An OmpR/PhoB-type domain is a winged-helix fold, best known from bacterial response regulators, where it binds DNA. The site considered here posed a mixed chemical problem. Its centre is a greasy helical patch of phenylalanine and leucine, which calls for nonpolar partners. An arginine at one edge offers a positive charge, and the surrounding loops expose backbone groups that can only be satisfied by hydrogen bonds. A binder therefore had to bury carbon in the middle while placing polar groups precisely around the rim. The binder was a nanobody, a single antibody domain that reaches its target mainly through three variable loops, the CDRs. All structures were modelled, and whether an edit helped, hurt or did nothing to binding was likewise decided by computation, not by experiment.

The target was the OmpR/PhoB-type domain-containing protein from Alphaproteobacteria: MLQRTAFFLLGVLLERPTRVYSREQLLDRVWGHDSYVEERTVDVHIRRLRKELNGNDSQNLIRTVRGGGYSLDENT
The starting nanobody, and so the first reference, was: QVQLQESGGGLVQPGGSLRLSCAASGDTSSISLVGWYRQSPGKQRELVATISSGGSTIHVYSVKGRFTISRENAKNAWYLQMNSLKPEDTGVYYCHALVRNSPDSWGQGTQVTVSS

Predicted starting complex, target first:
């Protein structure tokens, strides 16, 4: 079952499908700007989201972009 | 609370088409994200397509070009148009909604069987 936080993260990425979101931007949007949650927590949830959304490793709906940000695949 | 009911599943030959419907009731204005998921026997439930309240969509690679998620203008129903169906598409299809300030909602599922 996809965790609620990971599903909310997907909703944020879908707001602007081709936009690159930094870890800080995602952390602010999902956990809030005044949280003490570390930026690497975003990476953990992205990994969970990828695992739950893809049926195999050759499909990648979520791209890791140079500089540590994330975006939806350009072909979505 | 939001309640979801799927319909439109059935038995269809390879190459055929089906249209799944997901009807929502309750506080539907609180829905922020809707998705179609499917579960084949012995496999994990997997995303097929999702649509945001703003209308942006994602389709997983295996269905892109064949399936289309859409939303009714009144925001009470969502659809999955399924064309060029393959045996690999066989499974139970579930509608899922992310609801603000509430637990996620899932439908009971509708069976899709693609077989000659």
């Amino acid at each position: 079952m996809l965790q609620r936080t990971a599903f909310f993260l997907l909703g944020v990425l879908l707001e602007r499908p081709t936009r690159v979101y930094s870890r800080e931007q995602l952390l602010d949007r999902v956990w809030g700007h005044d949280s003490y949650v570390e930026e690497r927590t975003v990476d953990v949830h992205i990994r969970r989201l990828r695992k739950e959304l893809n049926g195999n490793d050759s499909q990648n709906l979520i791209r890791t972009v140079r500089g540590g940000g994330y975006s939806l695949d350009e072909n979505t | 609370q939001v309640q979801l009911q799927e319909s439109g599943g059935g038995l269809v030959q390879p190459g055929g088409s089906l249209r799944l419907s997901c009807a929502a009731s309750g506080d539907t204005s609180s829905i922020s994200l809707v998705g179609w998921y499917r579960q084949s026997p012995g496999k994990q439930r997997e995303l097929v397509a999702t649509i945001s309240s703003g209308g942006s969509t994602i389709h997983v690679y295996s269905v892109k070009g064949r399936f289309t998620i859409s939303r009714e203008n009144a925001k009470n129903a969502w659809y999955l148009q399924m064309n060029s169906l393959k045996p690999e598409d066989t499974g139970v299809y579930y509608c899922h909604a992310l609801v603000r300030n509430s637990p996620d909602s899932w439908g009971q599922g509708t069976q899709v069987t693609v077989s000659s």

Residues are numbered sequentially along each chain as shown, not by an antibody scheme. In the starting model, the binder's Leu98, in CDR3, covered the target's Arg4, Phe7 and Phe8, while His96 and the framework residue Tyr37 also lay against Phe7. Leu33 of CDR1 sat on Leu10 and Gly11, and framework Leu47 met Leu53. CDR3 also gripped Arg4 through backbone hydrogen bonds from Val99 and Ser102 and a salt bridge from Asp104. In CDR2, the side chain of Ser56 hydrogen-bonded to the backbone of Leu14, and Ile58 nestled among Leu14, Leu61 and Leu72. At the far edge, framework Lys64 hydrogen-bonded to the backbone of Asn75.

The first design carried T57M in CDR2. Measured against the reference, T57M was predicted to keep affinity for the target at baseline. Thr57 had only grazed the target's Leu14 and Thr76, and Met57 did no more than graze Leu14. The longer, greasier side chain probably added little because it found no real nonpolar surface to cover. The reference stayed as it was.

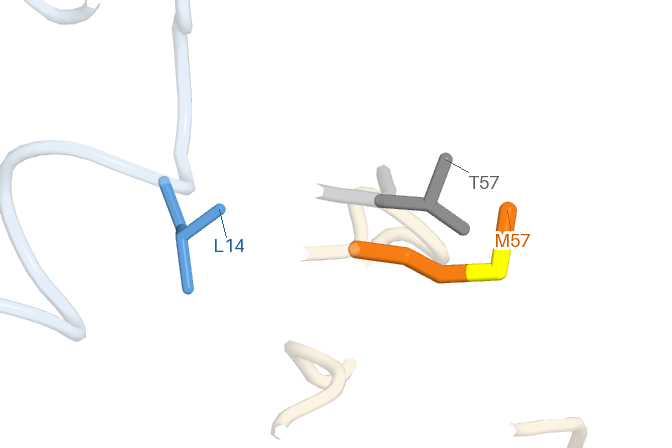
Close-up of T57M, with the old side chain in gray, the new one in orange and the target's Leu14 in blue. Here and below, any dashes link polar atoms that lie close in one sampled model; a bond that most other predictions lack is treated as absent in the text.

The next design paired S102W with P103V, neighbours in CDR3. Together they probably left the binder holding the target just as tightly, according to the prediction. Residue 102 kept its backbone hydrogen bond to Arg4, and the new indole ring also covered the target's Phe8 and Val30. Position 103 touched Arg4 only lightly before and after. Elsewhere, the binder's Val60 reached Leu53 and its Tyr61 reached Asp57, but Val99 lost its backbone bond to Arg4. The added aromatic contact may have been offset by that loss. The reference did not change.

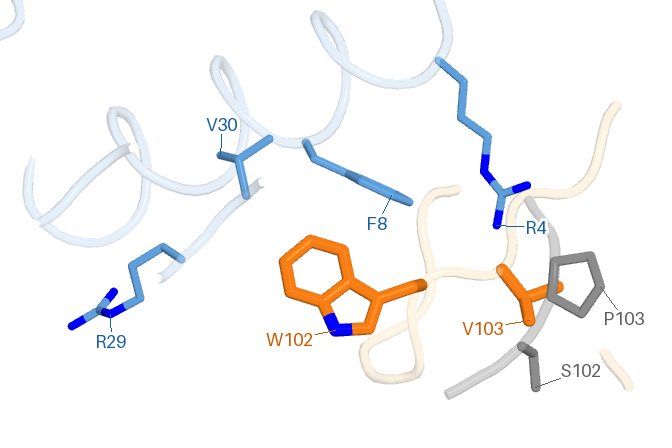
Close-up of S102W and P103V, with the old binder laid onto the new pose and the target's Arg4, Phe8, Arg29 and Val30 drawn.

S102G then took the same CDR3 position in the opposite direction, removing the side chain altogether. Predicted binding with S102G held level. Gly102 still made the backbone hydrogen bond to Arg4 that Ser102 had made, and the rest of the interface was unchanged. That suggests the serine's hydroxyl contributed little, since the backbone did the work. The edit was not carried forward.

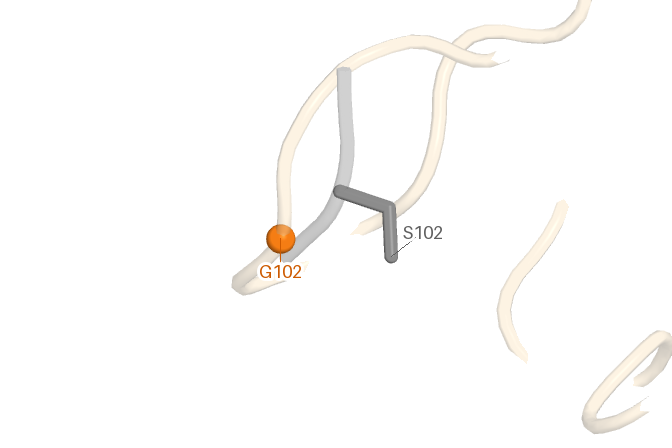
Close-up of S102G, where no target residue lies close enough to be drawn.

A note on S56I, in CDR2: it was predicted to leave affinity for the target as it was. Ser56 had both touched Leu14 and hydrogen-bonded to its backbone. Ile56 gave up that bond and instead lay against Leu14 and Pro17, while the binder's Leu33 lost its contact with Gly11. Extra nonpolar contact probably made up for the missing polar one. Ser56 remained in the reference.

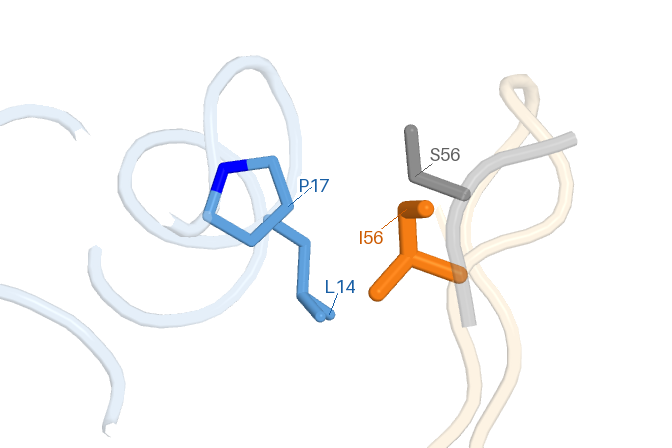
Close-up of S56I, with the target's Leu14 and Pro17 drawn.

In the following design the binder was changed by I58A, also in CDR2. What followed for predicted binding was no net effect. Ile58 had been in firm contact with Leu14, Leu61 and Leu72, whereas the much smaller Ala58 only brushed Leu14. So large a loss of contact might have been expected to cost affinity, and the contacts do not explain why it did not. Ile58 stayed in the reference.

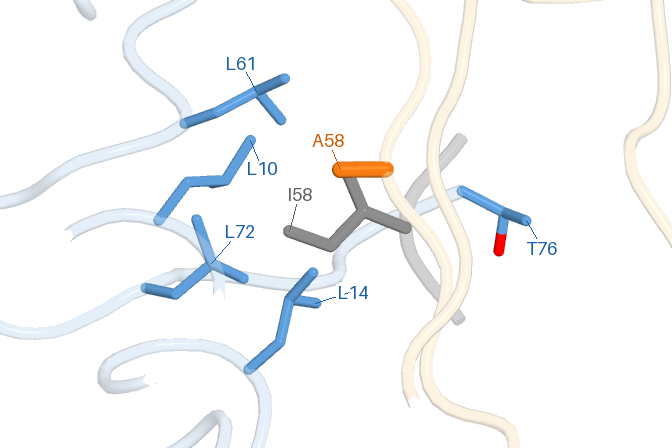
Close-up of I58A, with the target's Leu10, Leu14, Leu61, Leu72 and Thr76 drawn.

T50W and S52F came together, placing two large aromatic rings in CDR2. The affinity of this variant probably sank below the reference, a plain predicted loss. Thr50 had lightly touched Leu10 and Leu14, and Ser52 had lightly touched Leu14. The model could not place the double variant reliably, so its new contacts cannot be read. Two bulky rings where small side chains had sat may simply have been too large, though the pair does not show which one did the harm. The design was set aside.

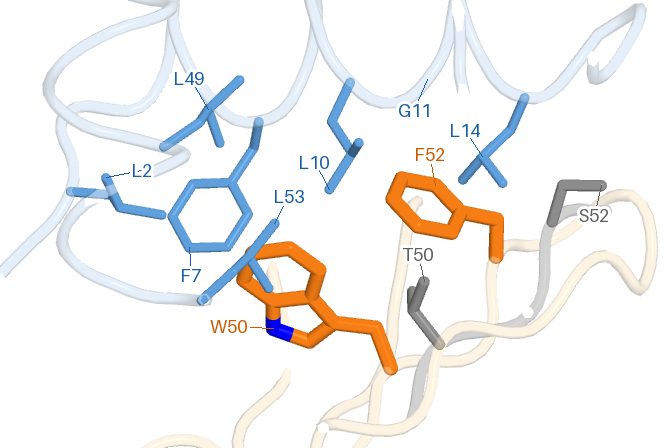
Close-up of T50W and S52F, with the target's Leu2, Phe7, Leu10, Gly11, Leu14, Leu49 and Leu53 drawn.

S102D put a negative charge at the CDR3 position already tried as tryptophan and glycine. Relative to the reference, S102D was predicted to keep affinity unchanged. Asp102 retained the backbone hydrogen bond to Arg4 but formed no salt bridge with it. Elsewhere, the binder's Thr50 settled on Leu10 and its Tyr61 on Asp57. The acid probably gained nothing because its charge was not engaged by the arginine. Serine was kept.

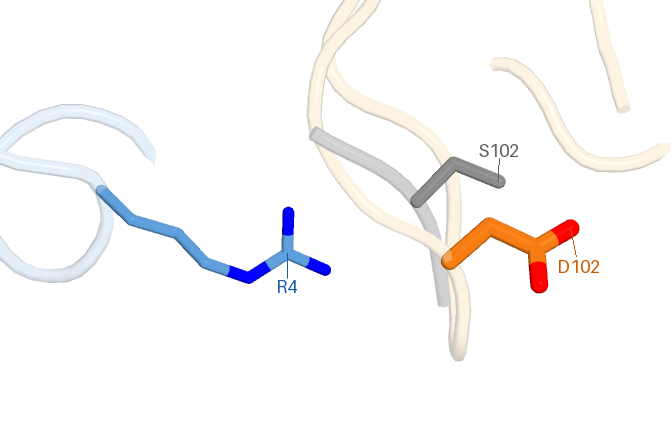
Close-up of S102D, with the target's Arg4 drawn.

V99P changed the CDR3 residue whose backbone bonded to Arg4. This edit probably left the binder holding the target more tightly, a plain predicted gain. Pro99 kept the backbone hydrogen bond, and its neighbour Arg100 added another to Arg4, although Asp104 lost its salt bridge with that same residue. Proline's rigid ring may have helped hold the loop in a suitable shape. V99P was carried forward, and the reference now had Pro99.

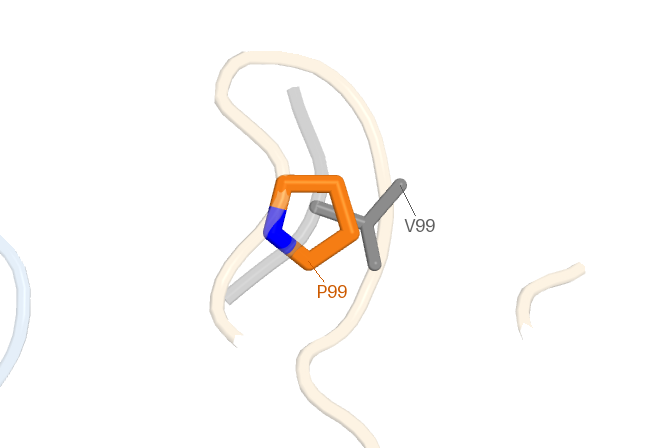
Close-up of V99P, where no target residue lies close enough to be drawn.

On that new reference, S52F was combined with H96I, one edit in CDR2 and one in CDR3. Predicted binding with the pair worsened by a large margin. Ser52 had been resting on Leu14, and His96 on Phe7. Once again no trustworthy placement emerged, so the new contacts are unknown. The bulk of Phe52 and the loss of an aromatic ring beside Phe7 are both possible causes, and this design cannot separate them. Neither edit was kept.

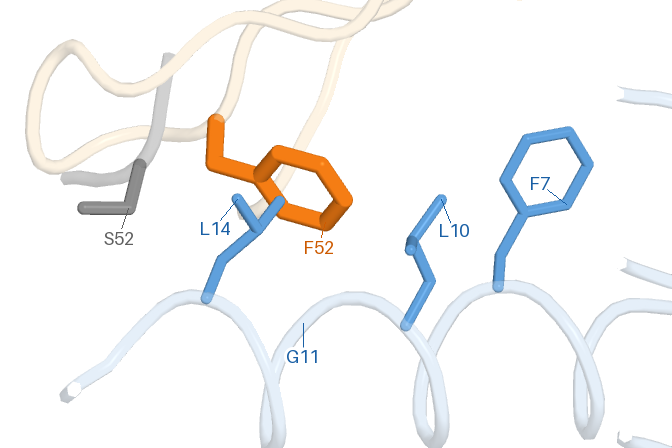
Close-up of S52F, with the target's Phe7, Leu10, Gly11 and Leu14 drawn.

A note on L98D, at the centre of CDR3: it was predicted to weaken affinity for the target, and plainly so. Leu98 had covered Arg4, Phe7 and Phe8. Asp98 still touched all three and gained a salt bridge with Arg4. Even so, the binder's Leu33 lost Leu10, its Leu47 lost Leu53, and Arg100 lost its backbone bond to Arg4. A charged group pressed against two phenylalanines was probably a poor exchange for leucine, even with an arginine nearby. The reference kept Leu98.

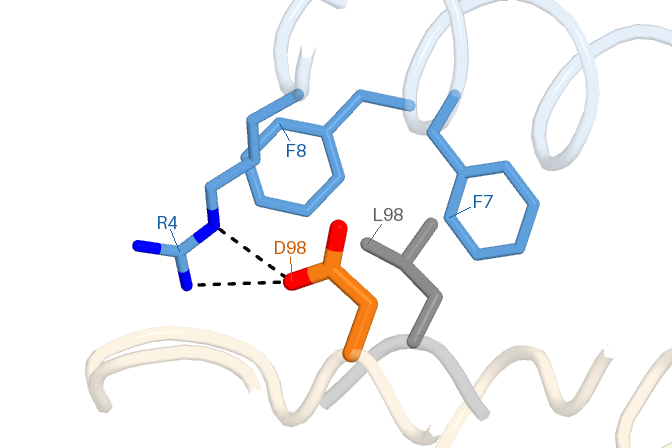
Close-up of L98D, with the target's Arg4, Phe7 and Phe8 drawn.

The binder was next changed by S52I and H59N, both in CDR2, and what followed for predicted binding was no net effect. Ile52 covered Leu14, as Ser52 had, and extended to Glu15. His59 had no steady contact, and Asn59 barely met Leu61. The binder's Ile58 reached Leu53 and Asp104 regained its salt bridge with Arg4, but Leu33 lost Leu10 and Gly11, and Leu47 lost Leu53. New contacts at the edge probably balanced nonpolar ones lost from the middle. The reference was unchanged.

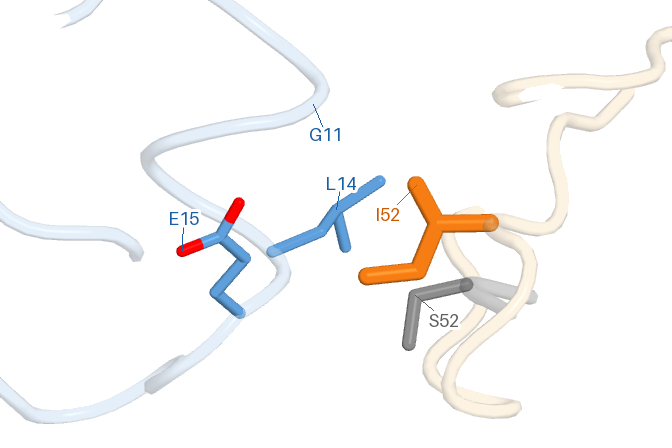
Close-up of S52I, with the target's Gly11, Leu14 and Glu15 drawn.

S102Y was then joined with D104I in CDR3. This variant's affinity probably sank far below the reference. Ser102 had supplied its backbone hydrogen bond to Arg4, while Asp104 had only skimmed Arg4 and Phe7. The model gave no dependable placement for the altered loop. Replacing an acid near Arg4 with a nonpolar side chain may have hurt, but the tyrosine could equally be to blame. Both original residues stayed.

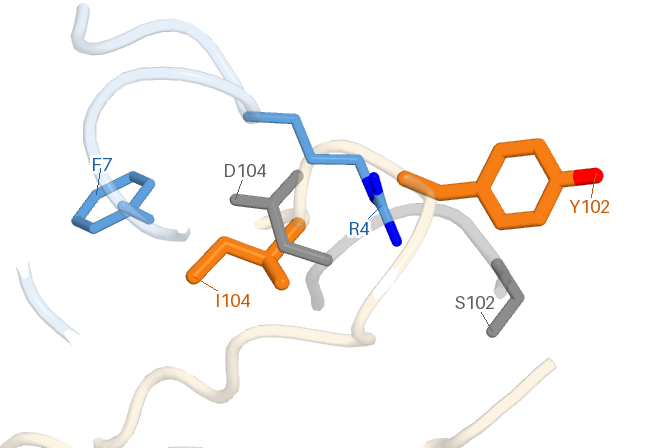
Close-up of S102Y and D104I, with the variant laid onto the earlier design's pose and the target's Arg4 and Phe7 drawn.

I58A returned, this time in the binder carrying Pro99. Against this reference, I58A was predicted to raise affinity for the target, a plain gain. Ile58 had again been in firm contact with Leu14, Leu61 and Leu72, and Ala58 only skimmed Leu14, Leu72 and Thr76. The binder's Glu46 also came close to the target's Asp57, an unfavourable pairing of like charges. None of this accounts for the gain, nor for its absence when the same edit was made with Val99. Ala58 joined Pro99 in the reference.

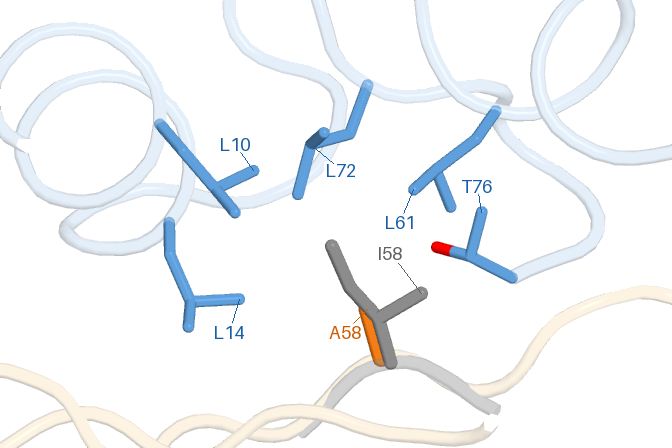
Close-up of I58A in the binder carrying Pro99, with the target's Leu10, Leu14, Leu61, Leu72 and Thr76 drawn.

P99L tested another nonpolar side chain at the CDR3 position now held by proline. It probably left the binder holding the target less tightly, and the predicted loss was large. On contacts alone this is puzzling: Leu99 kept the backbone hydrogen bond to Arg4, Asp104 regained its salt bridge there, and the clash of charge between Glu46 and Asp57 disappeared. Leucine lacks proline's rigidity, which may matter more here than the contacts reveal. Pro99 was retained.

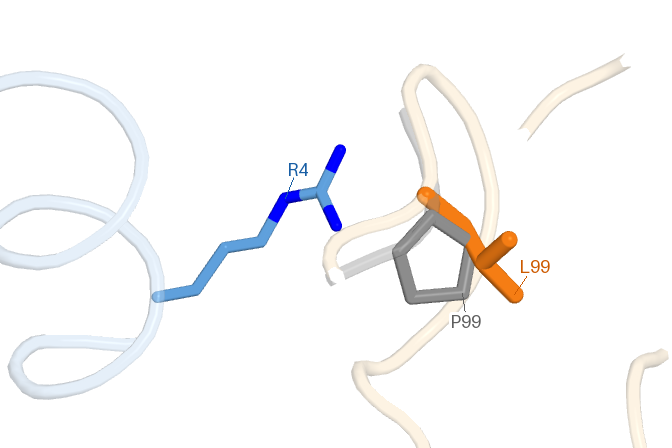
Close-up of P99L, with the target's Arg4 drawn.

S52G and S56N were made together in CDR2. Predicted binding with the pair improved, again by a plain margin. Gly52 only grazed Leu14, where Ser52 had rested on it. Ser56 had merely touched Leu14, whereas the side chain of Asn56 hydrogen-bonded to the backbone of Leu14 and Glu15 and lay against Pro17. Leu33 lost Gly11, and the like charges of Glu46 and Asp57 moved apart. The longer polar side chain at 56 probably suited the exposed backbone, but the share owed to Gly52 is unknown. Both edits entered the reference.

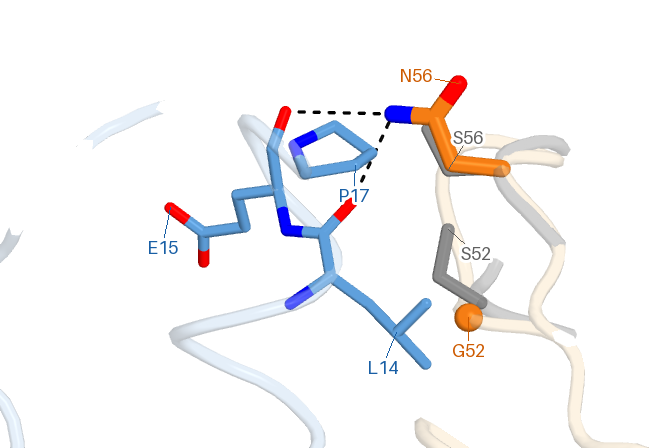
Close-up of S52G and S56N, with the target's Leu14, Glu15 and Pro17 drawn.

L33E and I51M combined an acid in CDR1 with a different nonpolar side chain in CDR2. The pair was predicted to weaken affinity for the target by a large margin. Leu33 had been seated on Phe7 and Leu10, and Glu33 only skimmed them. Residue 51 made slight contact with Leu14 both before and after. A negative charge facing a greasy patch is the likelier reason, though I51M was never tested apart from it. Neither edit was carried forward.

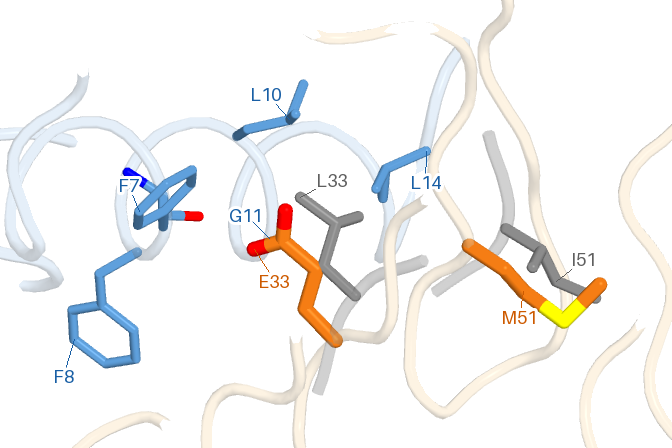
Close-up of L33E and I51M, with the target's Phe7, Phe8, Leu10, Gly11 and Leu14 drawn.

The best design overall therefore carried V99P, I58A, S52G and S56N. Its predicted affinity was far above that of the starting nanobody, though its modelled interface earned only moderate confidence. Its sequence was: QVQLQESGGGLVQPGGSLRLSCAASGDTSSISLVGWYRQSPGKQRELVATIGSGGNTAHVYSVKGRFTISRENAKNAWYLQMNSLKPEDTGVYYCHALPRNSPDSWGQGTQVTVSS

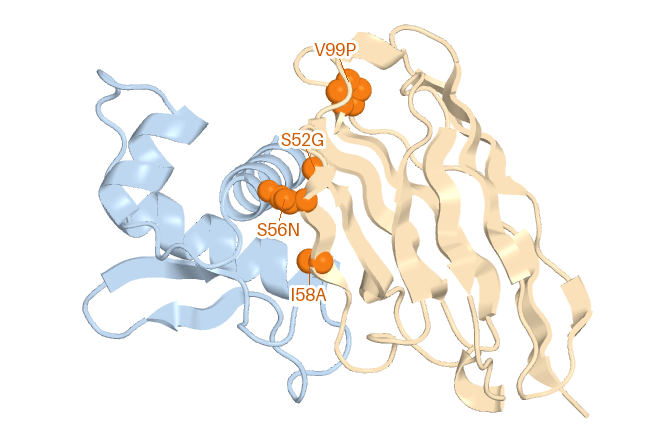
The whole final complex, with the target in pale blue, the binder in pale orange and the side chains that differ from the start shown as orange spheres.

For this target, the predictions favor a nonpolar core with polar groups at its rim. Position 98 carries the centre and wants leucine over Phe7 and Phe8; an acid there was costly even though it paired with Arg4. Position 33 also appears to want a nonpolar side chain, and His96 and Leu47 are sensible to keep for their contacts with Phe7 and Leu53, though the evidence at 33 and 96 comes from paired edits and Leu47 was never varied. Position 99 favors proline over both valine and leucine.

Around the rim, asparagine at 56 is favored for reaching the backbone of Leu14 and Glu15, with some credit possibly due to glycine at 52. Position 52 is best kept small: isoleucine was tolerated alongside H59N, but phenylalanine appeared only in pairs that lost affinity. Alanine at 58 is favored once proline is at 99, so filling that pocket is not essential. At 102 the backbone bond to Arg4 seems to matter more than the side chain, since glycine and aspartate were both neutral. The salt bridge from Asp104 is a poor guide, because it came and went without tracking predicted affinity, yet replacing that acid remains a risk. Above all, the predictions advise against putting charge into the greasy centre, crowding CDR2 with large rings, or judging an edit by its contacts alone.